Student: The site on SsrA-binding protein from Mycoplasma mobile mixes aromatic side chains with polar groups and lysine-rich loops. How can a minibinder cover the greasy parts while still satisfying the polar ones?

The target is: MKIIIKNKDAFFNYEILEKYKAGLILKGWEVKSIRENKVQLKGAFITFKNDEAYITNMHISQYMSVKGNELEPRKLLLNKHEIRHIQDKKNRNSLAVIPLNLFWDNNYIKLEIALAKGKTKADKRHRILEKDVRKHLKKITY

The starting binder, our first working design, is: EEEEDRAFKEALRLMNEFGDFWSRSDDGDEERVRRTMRRMLRKVNRAFNEVNRAREKEEAEEEEEQ

In silico complex, binder last:
């Protein structure tokens, strides 16, 4: 498994509750662009339609003048029971569903997604404290 | 922190608004749907840019205090 890109902002904004690995249906130009690291997960999220899951707002940059929607929602490959479970938990607990990273699994590009909730003020205070500790440790270790 | 929290709540609201639109959209008028999606996603992106800007501002202020 080799990471292509991480959604770094996800860990700043959210408490991660449950993780899932999903396949992706990608066009040839999308795979080529991803191989060249022309992909962004910032601000991306998972949406649902007709009991299918989609990665939305994942930007894949085009080459040349090929017509395509760089932000078009892209269908995820997940088991039906996983899709229903995620939707049920999302709706019952007012959660978000977000991508964590895009990665290679052998010859396939896959997406790790998560059920997540927004961090509270207490969670943000912990984040600040942990950052301050890491800064002090770095200052000590030359 | 209040600024970051407010921006994040707005980002979540816009994400949910998009999700509702997407779940109810049909294939009848693909260009109008794409135009609407593009408009709504620009709002989501702006909201998350505001979240990041607020966080970076707070972190910079903390560094100056040290």
């Amino acid at each position: 498994m080799k990471i292509i890109i991480k959604n770094k902002d996800a860990f700043f904004n959210y408490e991660i509750l449950e993780k899932y690995k999903a396949g992706l249906i990608l066009k040839g130009w999308e795979v080529k662009s991803i191989r060249e690291n022309k992909v962004q997960l910032k601000g991306a999220f998972i949406t649902f339609k007709n009991d299918e899951a989609y990665i939305t707002n994942m930007h894949i940059s085009q080459y040349m003048s090929v017509k395509g929607n760089e932000l078009e929602p892209r269908k995820l490959l997940l088991n039906k029971h996983e899709i229903r479970h995620i939707q049920d938990k999302k709706n019952r607990n007012s959660l978000a569903v977000i991508p964590l990273n895009l990665f290679w699994d052998n010859n396939y590009i896959k997406l790790e997604i998560a059920l997540a909730k927004g961090k509270t003020k207490a969670d943000k205070r912990h984040r600040i404290l942990e950052k301050d500790v890491r800064k002090h440790l770095k200052k000590i270790t030359y | 922190e209040e600024e970051e929290d407010r921006a994040f709540k707005e980002a979540l609201r816009l994400m949910n608004e998009f999700g509702d639109f997407w779940s109810r959209s049909d294939d009848g008028d693909e260009e109008r749907v794409r135009r609407t999606m593009r408009r709504m996603l620009r709002k989501v992106n702006r909201a998350f840019n505001e979240v990041n800007r607020a966080r970076e501002k707070e972190e910079a202020e903390e560094e100056e205090e040290q």

Tutor: It lays two helices across the site, with nonpolar side chains around the target's Tyr14 and Phe45 and acidic ones near its lysines. Every structure and outcome here is computed, with binding predicted from a model's assessment of the interface and never measured.

Student: What do E4Y, F8T and W22F in helix 1 do, together with N45Y in helix 2?

Tutor: Predicted binding is weaker. Binder Thr8 gives up the old ring's packing against target Asn13 and Tyr14, while the new tyrosines sacrifice a salt bridge to target Arg127 and a hydrogen bond to Asn57 for other contacts. Binder Phe22 adds target Phe48. No single edit can be blamed.

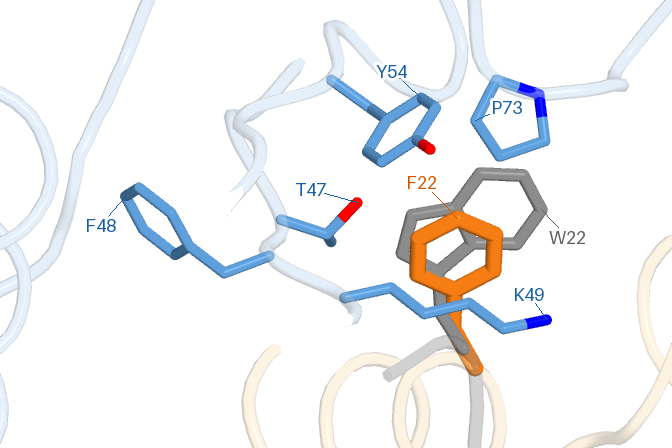
W22F beside target Thr47, Phe48, Lys49, Tyr54 and Pro73, with the old side chain gray, the new one orange and target residues blue. The close-ups each come from a single predicted structure, whose polar contacts are dashed; the text goes by what most predictions agree on, which may be fewer bonds.

Student: And E4Y and W22F with S23A and F48L?

Tutor: Predicted binding is about level, so we keep the start. Binder Tyr4 exchanges the salt bridge for a hydrogen bond to target Asn13 and packing against Phe12 and Lys124, perhaps an even trade. Binder Leu48 covers target Gly43 as the ring did.

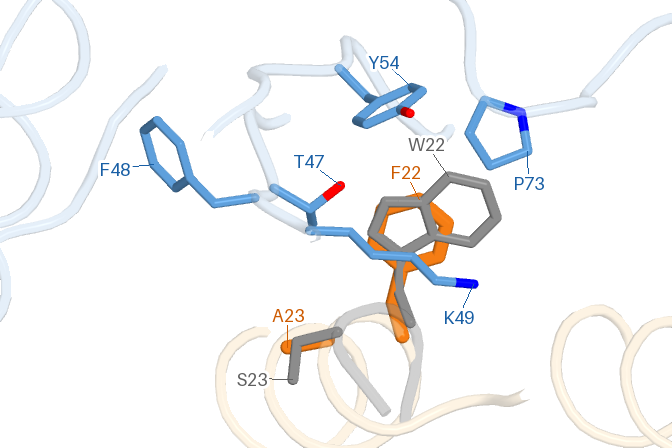
W22F and S23A near target Thr47, Phe48, Lys49, Tyr54 and Pro73.

Student: What about F8R and S23K, both in helix 1?

Tutor: The prediction hardly moves. Binder Arg8 still lies against target Tyr14 and Gly118, despite the like charge of nearby Lys124, so its long stem may partly replace the ring. Binder Lys23, like the serine, only grazes the target.

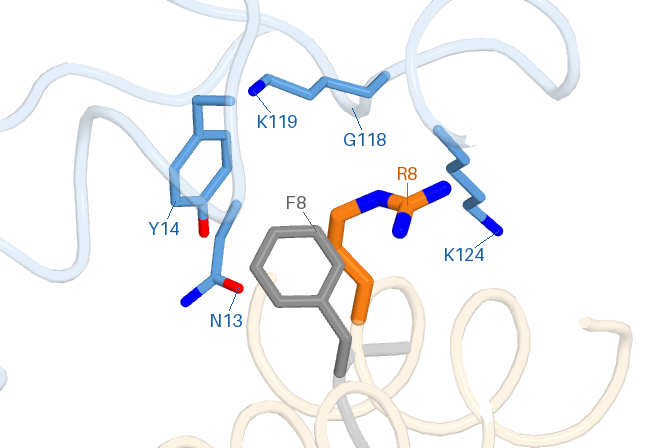
F8R among target Asn13, Tyr14, Gly118 and Lys124.

Student: How does L41T in helix 2 fare?

Tutor: It brings a slight predicted loss. Leucine rests against target Phe45, Thr56 and Asn57, whereas threonine meets Asn57 and Leu71. Its short, branched shape may fit this patch less well.

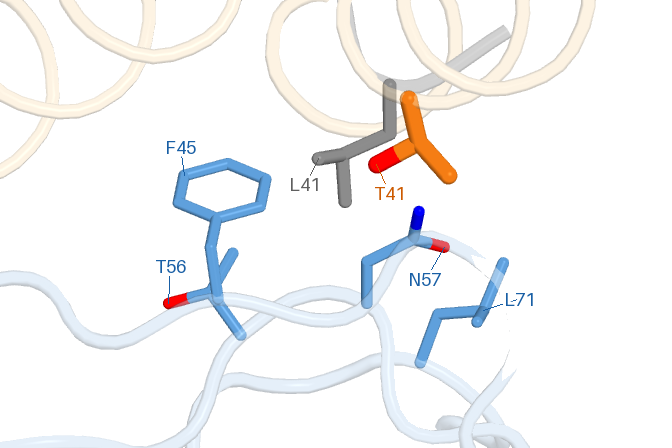
L41T with target Phe45, Thr56, Asn57 and Leu71.

Student: And F18I in helix 1?

Tutor: It gives a slight predicted gain and becomes the working design. Isoleucine stays against target Phe45 but lacks the ring's contacts with Thr47 and Thr56. Fewer contacts don't explain a gain, though less bulk might let the helix settle more comfortably.

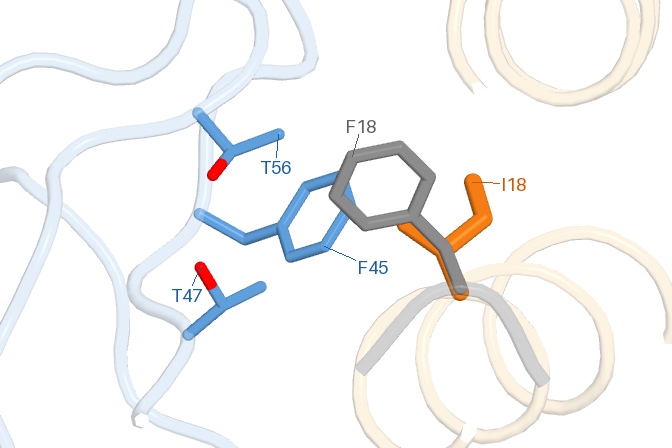
F18I beside target Phe45, Thr47 and Thr56.

Student: What follows from E2S, A11H, I18A and E63A?

Tutor: Predicted binding is stronger, and all four enter the working design. Binder Ala18 still reaches target Phe45. Binder Ser2 and His11 only brush the target, and position 63 stays clear. Elsewhere, binder Phe48 gains packing against target Asp9 and Lys42, and binder Arg55 hydrogen-bonds to target Asn13. A smaller residue 18 may help seat the helices, but its share isn't isolated.

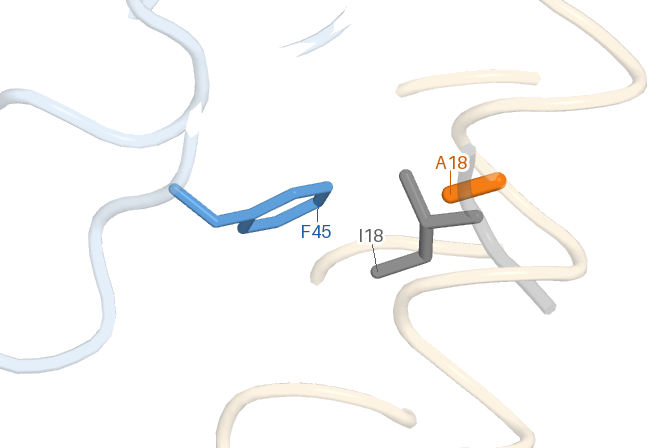
I18A next to target Phe45.

Student: What does E58D do, far along helix 2?

Tutor: Predicted binding is essentially unchanged. Neither acid holds a lasting target contact. Nearby, the salt bridge to target Lys131 passes from binder Glu59 to Glu62, which suggests interchangeable partners.

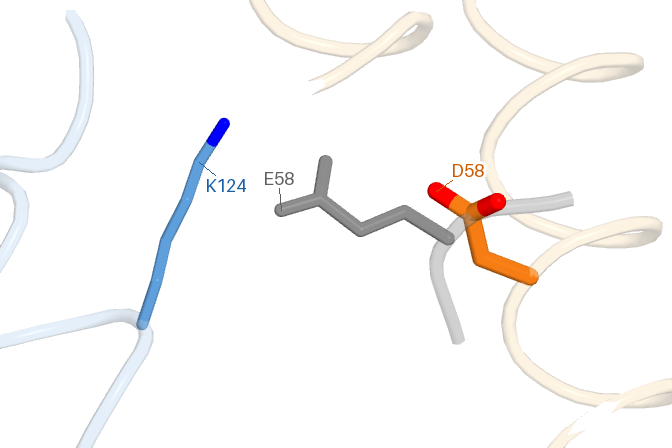
E58D with target Lys124.

Student: How about D5A with W22F, at opposite ends of helix 1?

Tutor: That is a predicted loss. Binder Ala5 cannot keep the aspartate's salt bridge to target Lys124. Binder Phe22 retains the tryptophan's partners and adds target Phe48, but offers a smaller ring surface. Either edit could contribute.

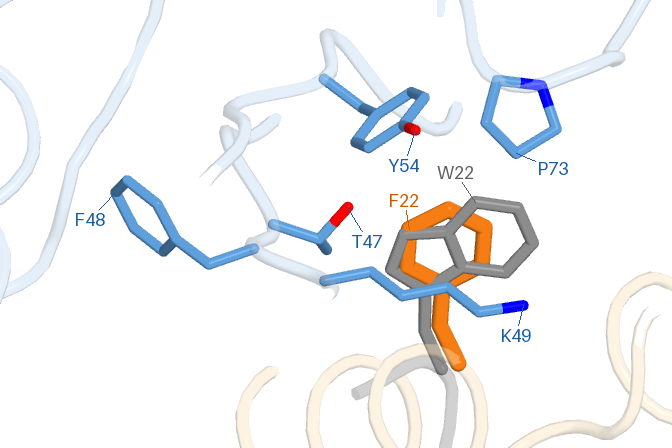
W22F amid target Thr47, Phe48, Lys49, Tyr54 and Pro73.

Student: And M15W with E58W, one in each helix?

Tutor: The predicted loss is large, and the binder can no longer be placed reliably. Binder Met15 lay against target Phe45, while Glu58 had no regular partner. Crowding at position 15 is therefore plausible, but there are no trustworthy new contacts to confirm it.

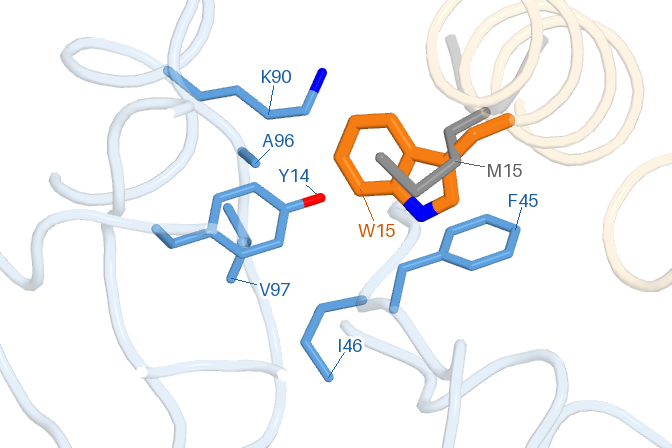
M15W with target Tyr14, Phe45, Ile46, Lys90, Ala96 and Val97.

Student: What happens with N45L and V51T in helix 2?

Tutor: There is no clear predicted change. Binder Leu45 cannot make the asparagine's hydrogen bond to target Asn57 and leans on Lys42 instead, so packing may compensate. Binder position 51 loses only a marginal touch on target Asn13.

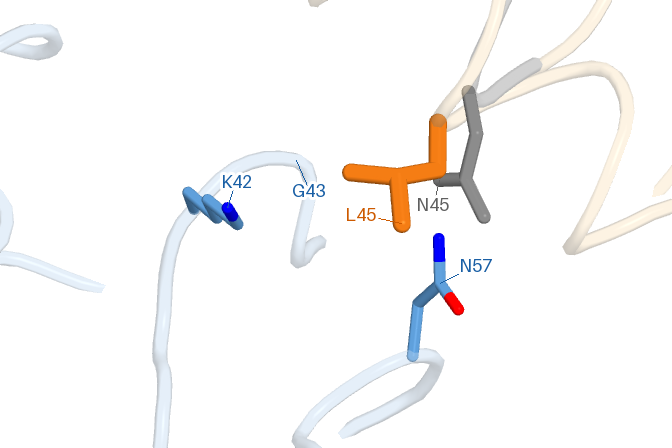
N45L near target Lys42, Gly43 and Asn57.

Student: Suppose the design has M15Q, W22F, S23A and V44T?

Tutor: Predicted binding stays about the same. Binder Gln15, close to methionine in size, still meets target Phe45, hinting that fit matters more there than greasiness. Binder Phe22 again adds target Phe48, while binder Ala23 and Thr44 remain peripheral.

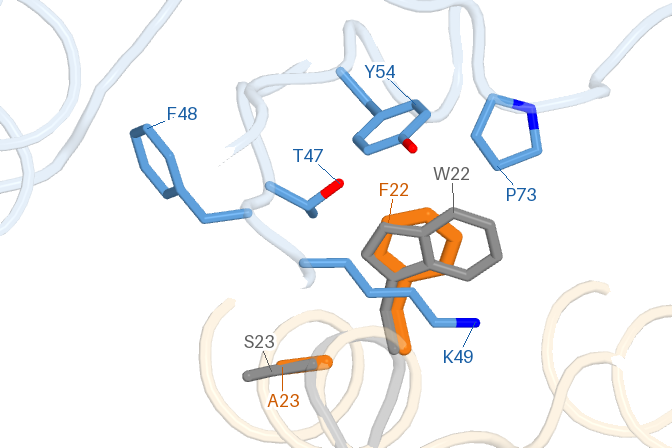
W22F and S23A beside target Thr47, Phe48, Lys49, Tyr54 and Pro73.

Student: What of F8W in helix 1 with E59S in helix 2?

Tutor: Binding is predicted to weaken. Binder Trp8 keeps target Tyr14 and Gly118 but swaps Asn13 for Lys117. Binder Ser59 loses the glutamate's salt bridges to target Arg127 and Lys131. The added bulk, the missing charge or both could be responsible.

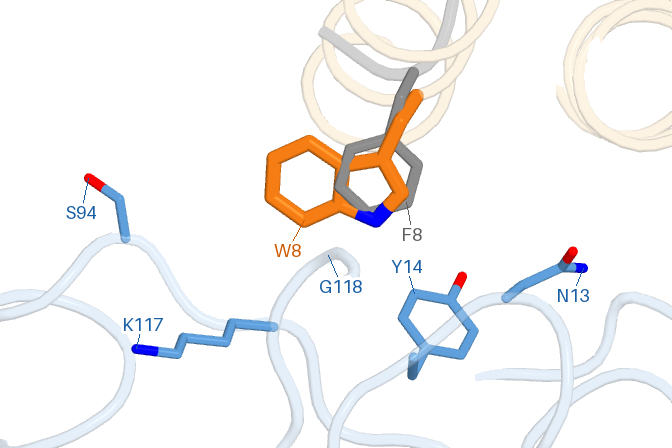
F8W among target Asn13, Tyr14, Lys117 and Gly118.

Student: And E10M with L41F?

Tutor: This design shows a predicted loss. Binder position 10 stays off the interface, and Phe41 adds target Leu71 to the leucine's contacts. However, binder Trp22 leaves target Thr47 and binder Phe48 leaves target Gly43, so the larger ring may disturb packing elsewhere.

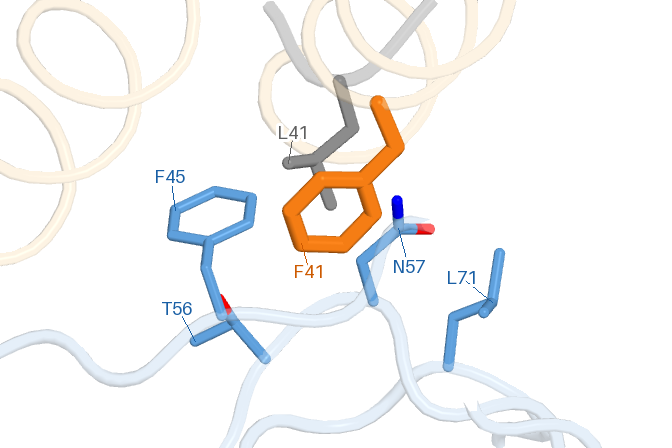
L41F beside target Phe45, Thr56, Asn57 and Leu71.

Student: How do N16Q and R38W, one per helix, compare?

Tutor: They leave predicted binding roughly level, although the binder shifts position. Its Gln16 preserves the amide's hydrogen bond to target Lys90. Its Trp38 loses the arginine's hydrogen bond to target Asn69 and merely skims Leu71.

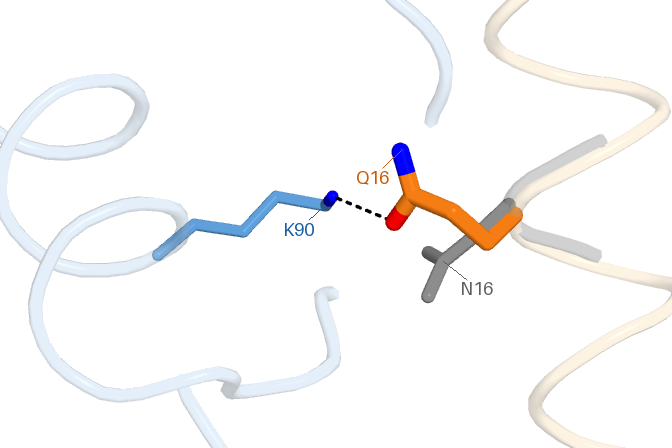
N16Q with target Lys90.

Student: What does L41N do alone?

Tutor: It makes little predicted difference. Asparagine keeps target Asn57 but lets go of Phe45 and Thr56, so the leucine's nonpolar packing appears dispensable here. The contacts don't explain why threonine cost a little in an earlier working design while asparagine doesn't.

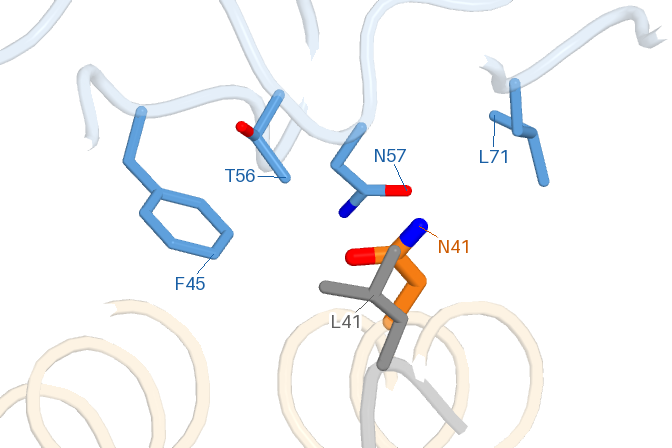
L41N near target Phe45, Thr56, Asn57 and Leu71.

Student: And the histidine pair S23H and R38H?

Tutor: The prediction is about even. Binder His23 hydrogen-bonds to the backbone of target Phe48, and binder His38 to that of Gly68, replacing the bond to Asn69. Salt bridges vanish elsewhere, and exposed hydrogen bonds often add little because water competes for them.

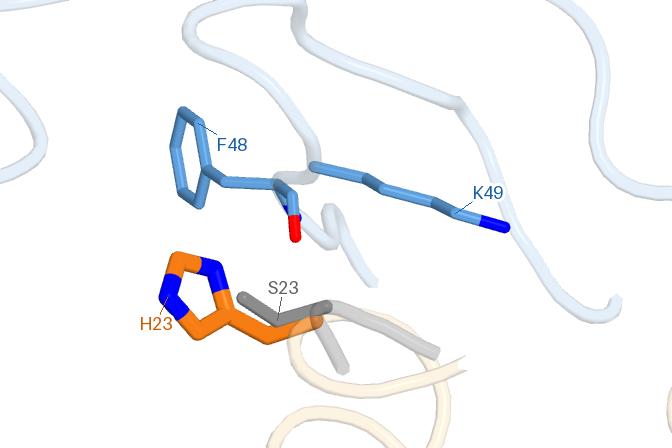
S23H beside target Phe48 and Lys49.

Student: What about D5A by itself?

Tutor: Predicted binding holds steady without the salt bridge to target Lys124, and the working design stays. This points to W22F, or the combination, in the earlier loss with D5A, although other designs tolerate W22F.

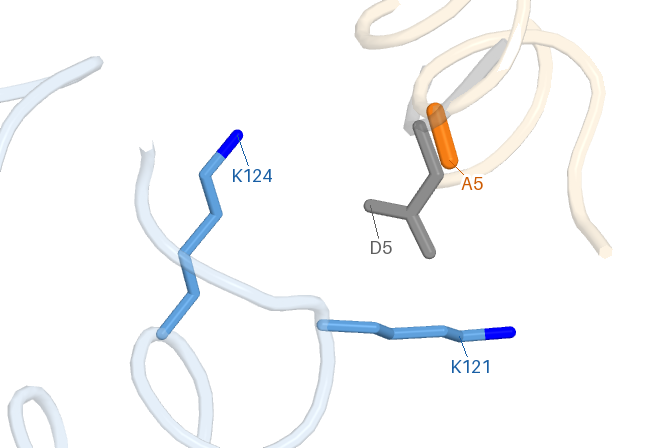
D5A with target Lys121 and Lys124.

Student: How do E4Y and F8M, a turn apart in helix 1, fare?

Tutor: Predicted binding is slightly stronger, and both join the working design. Binder Tyr4 trades salt bridges with target Lys124 and Arg127 for a hydrogen bond to Asn13 and packing against Thr120. Binder Met8 keeps target Asn13 and Tyr14 but releases Gly118, while binder Asp5 now bonds to the backbone of target Lys121. Flexible methionine may make room for the tyrosine, but neither edit is tested alone.

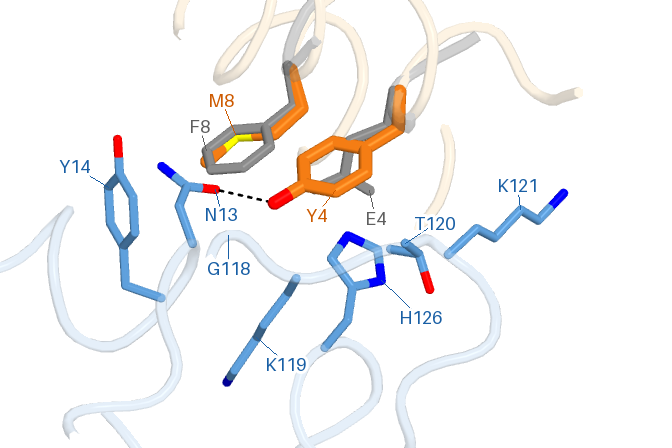
E4Y and F8M among target Asn13, Tyr14, Gly118, Thr120 and Lys121.

Student: Which design ranks highest overall?

Tutor: That one, carrying E2S, E4Y, F8M, A11H, F18A and E63A relative to the start. Its predicted binding is far stronger than the start's, and its interface is modelled with confidence.

Its sequence is: ESEYDRAMKEHLRLMNEAGDFWSRSDDGDEERVRRTMRRMLRKVNRAFNEVNRAREKEEAEEAEEQ

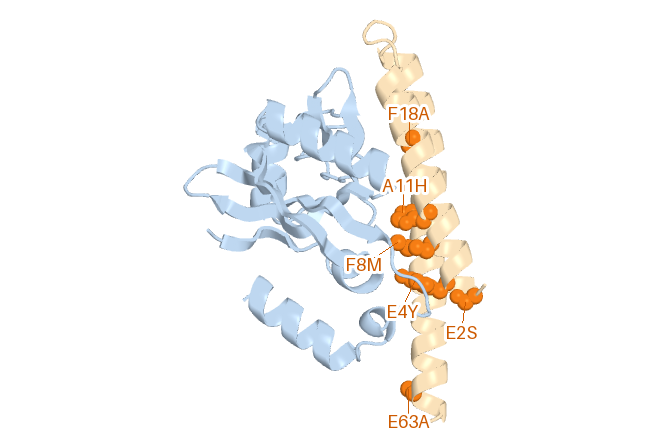
The whole final complex, with the target pale blue, the binder pale orange and side chains that differ from the start as orange spheres.

Student: So what does this target want from a binder?

Tutor: The predictions favor modestly sized side chains around target Phe45, supplied by binder Met15, Ala18 and Leu41. Glutamine at 15 and asparagine at 41 are tolerated, so size seems to matter more than strict hydrophobicity. Large rings sit farther out: binder Trp22 spans target Thr47, Lys49, Tyr54 and Pro73, and binder Phe48 covers target Asp9, Lys42 and Gly43.

The favored design also lays nonpolar Met8 and Leu12 against target Tyr14 and gives polar groups partners. Its Tyr4, Asn52 and Arg55 hydrogen-bond to target Asn13, and its loop residues Ser25 and Asp27 engage target Lys49. Individual salt bridges near the binder's ends look replaceable.

The predictions lean against aromatic bulk at binder positions 15, 18 and 41, and against threonine or tryptophan at 8, though most of that evidence comes from combined edits. They favor a comfortable fit over simply adding contacts.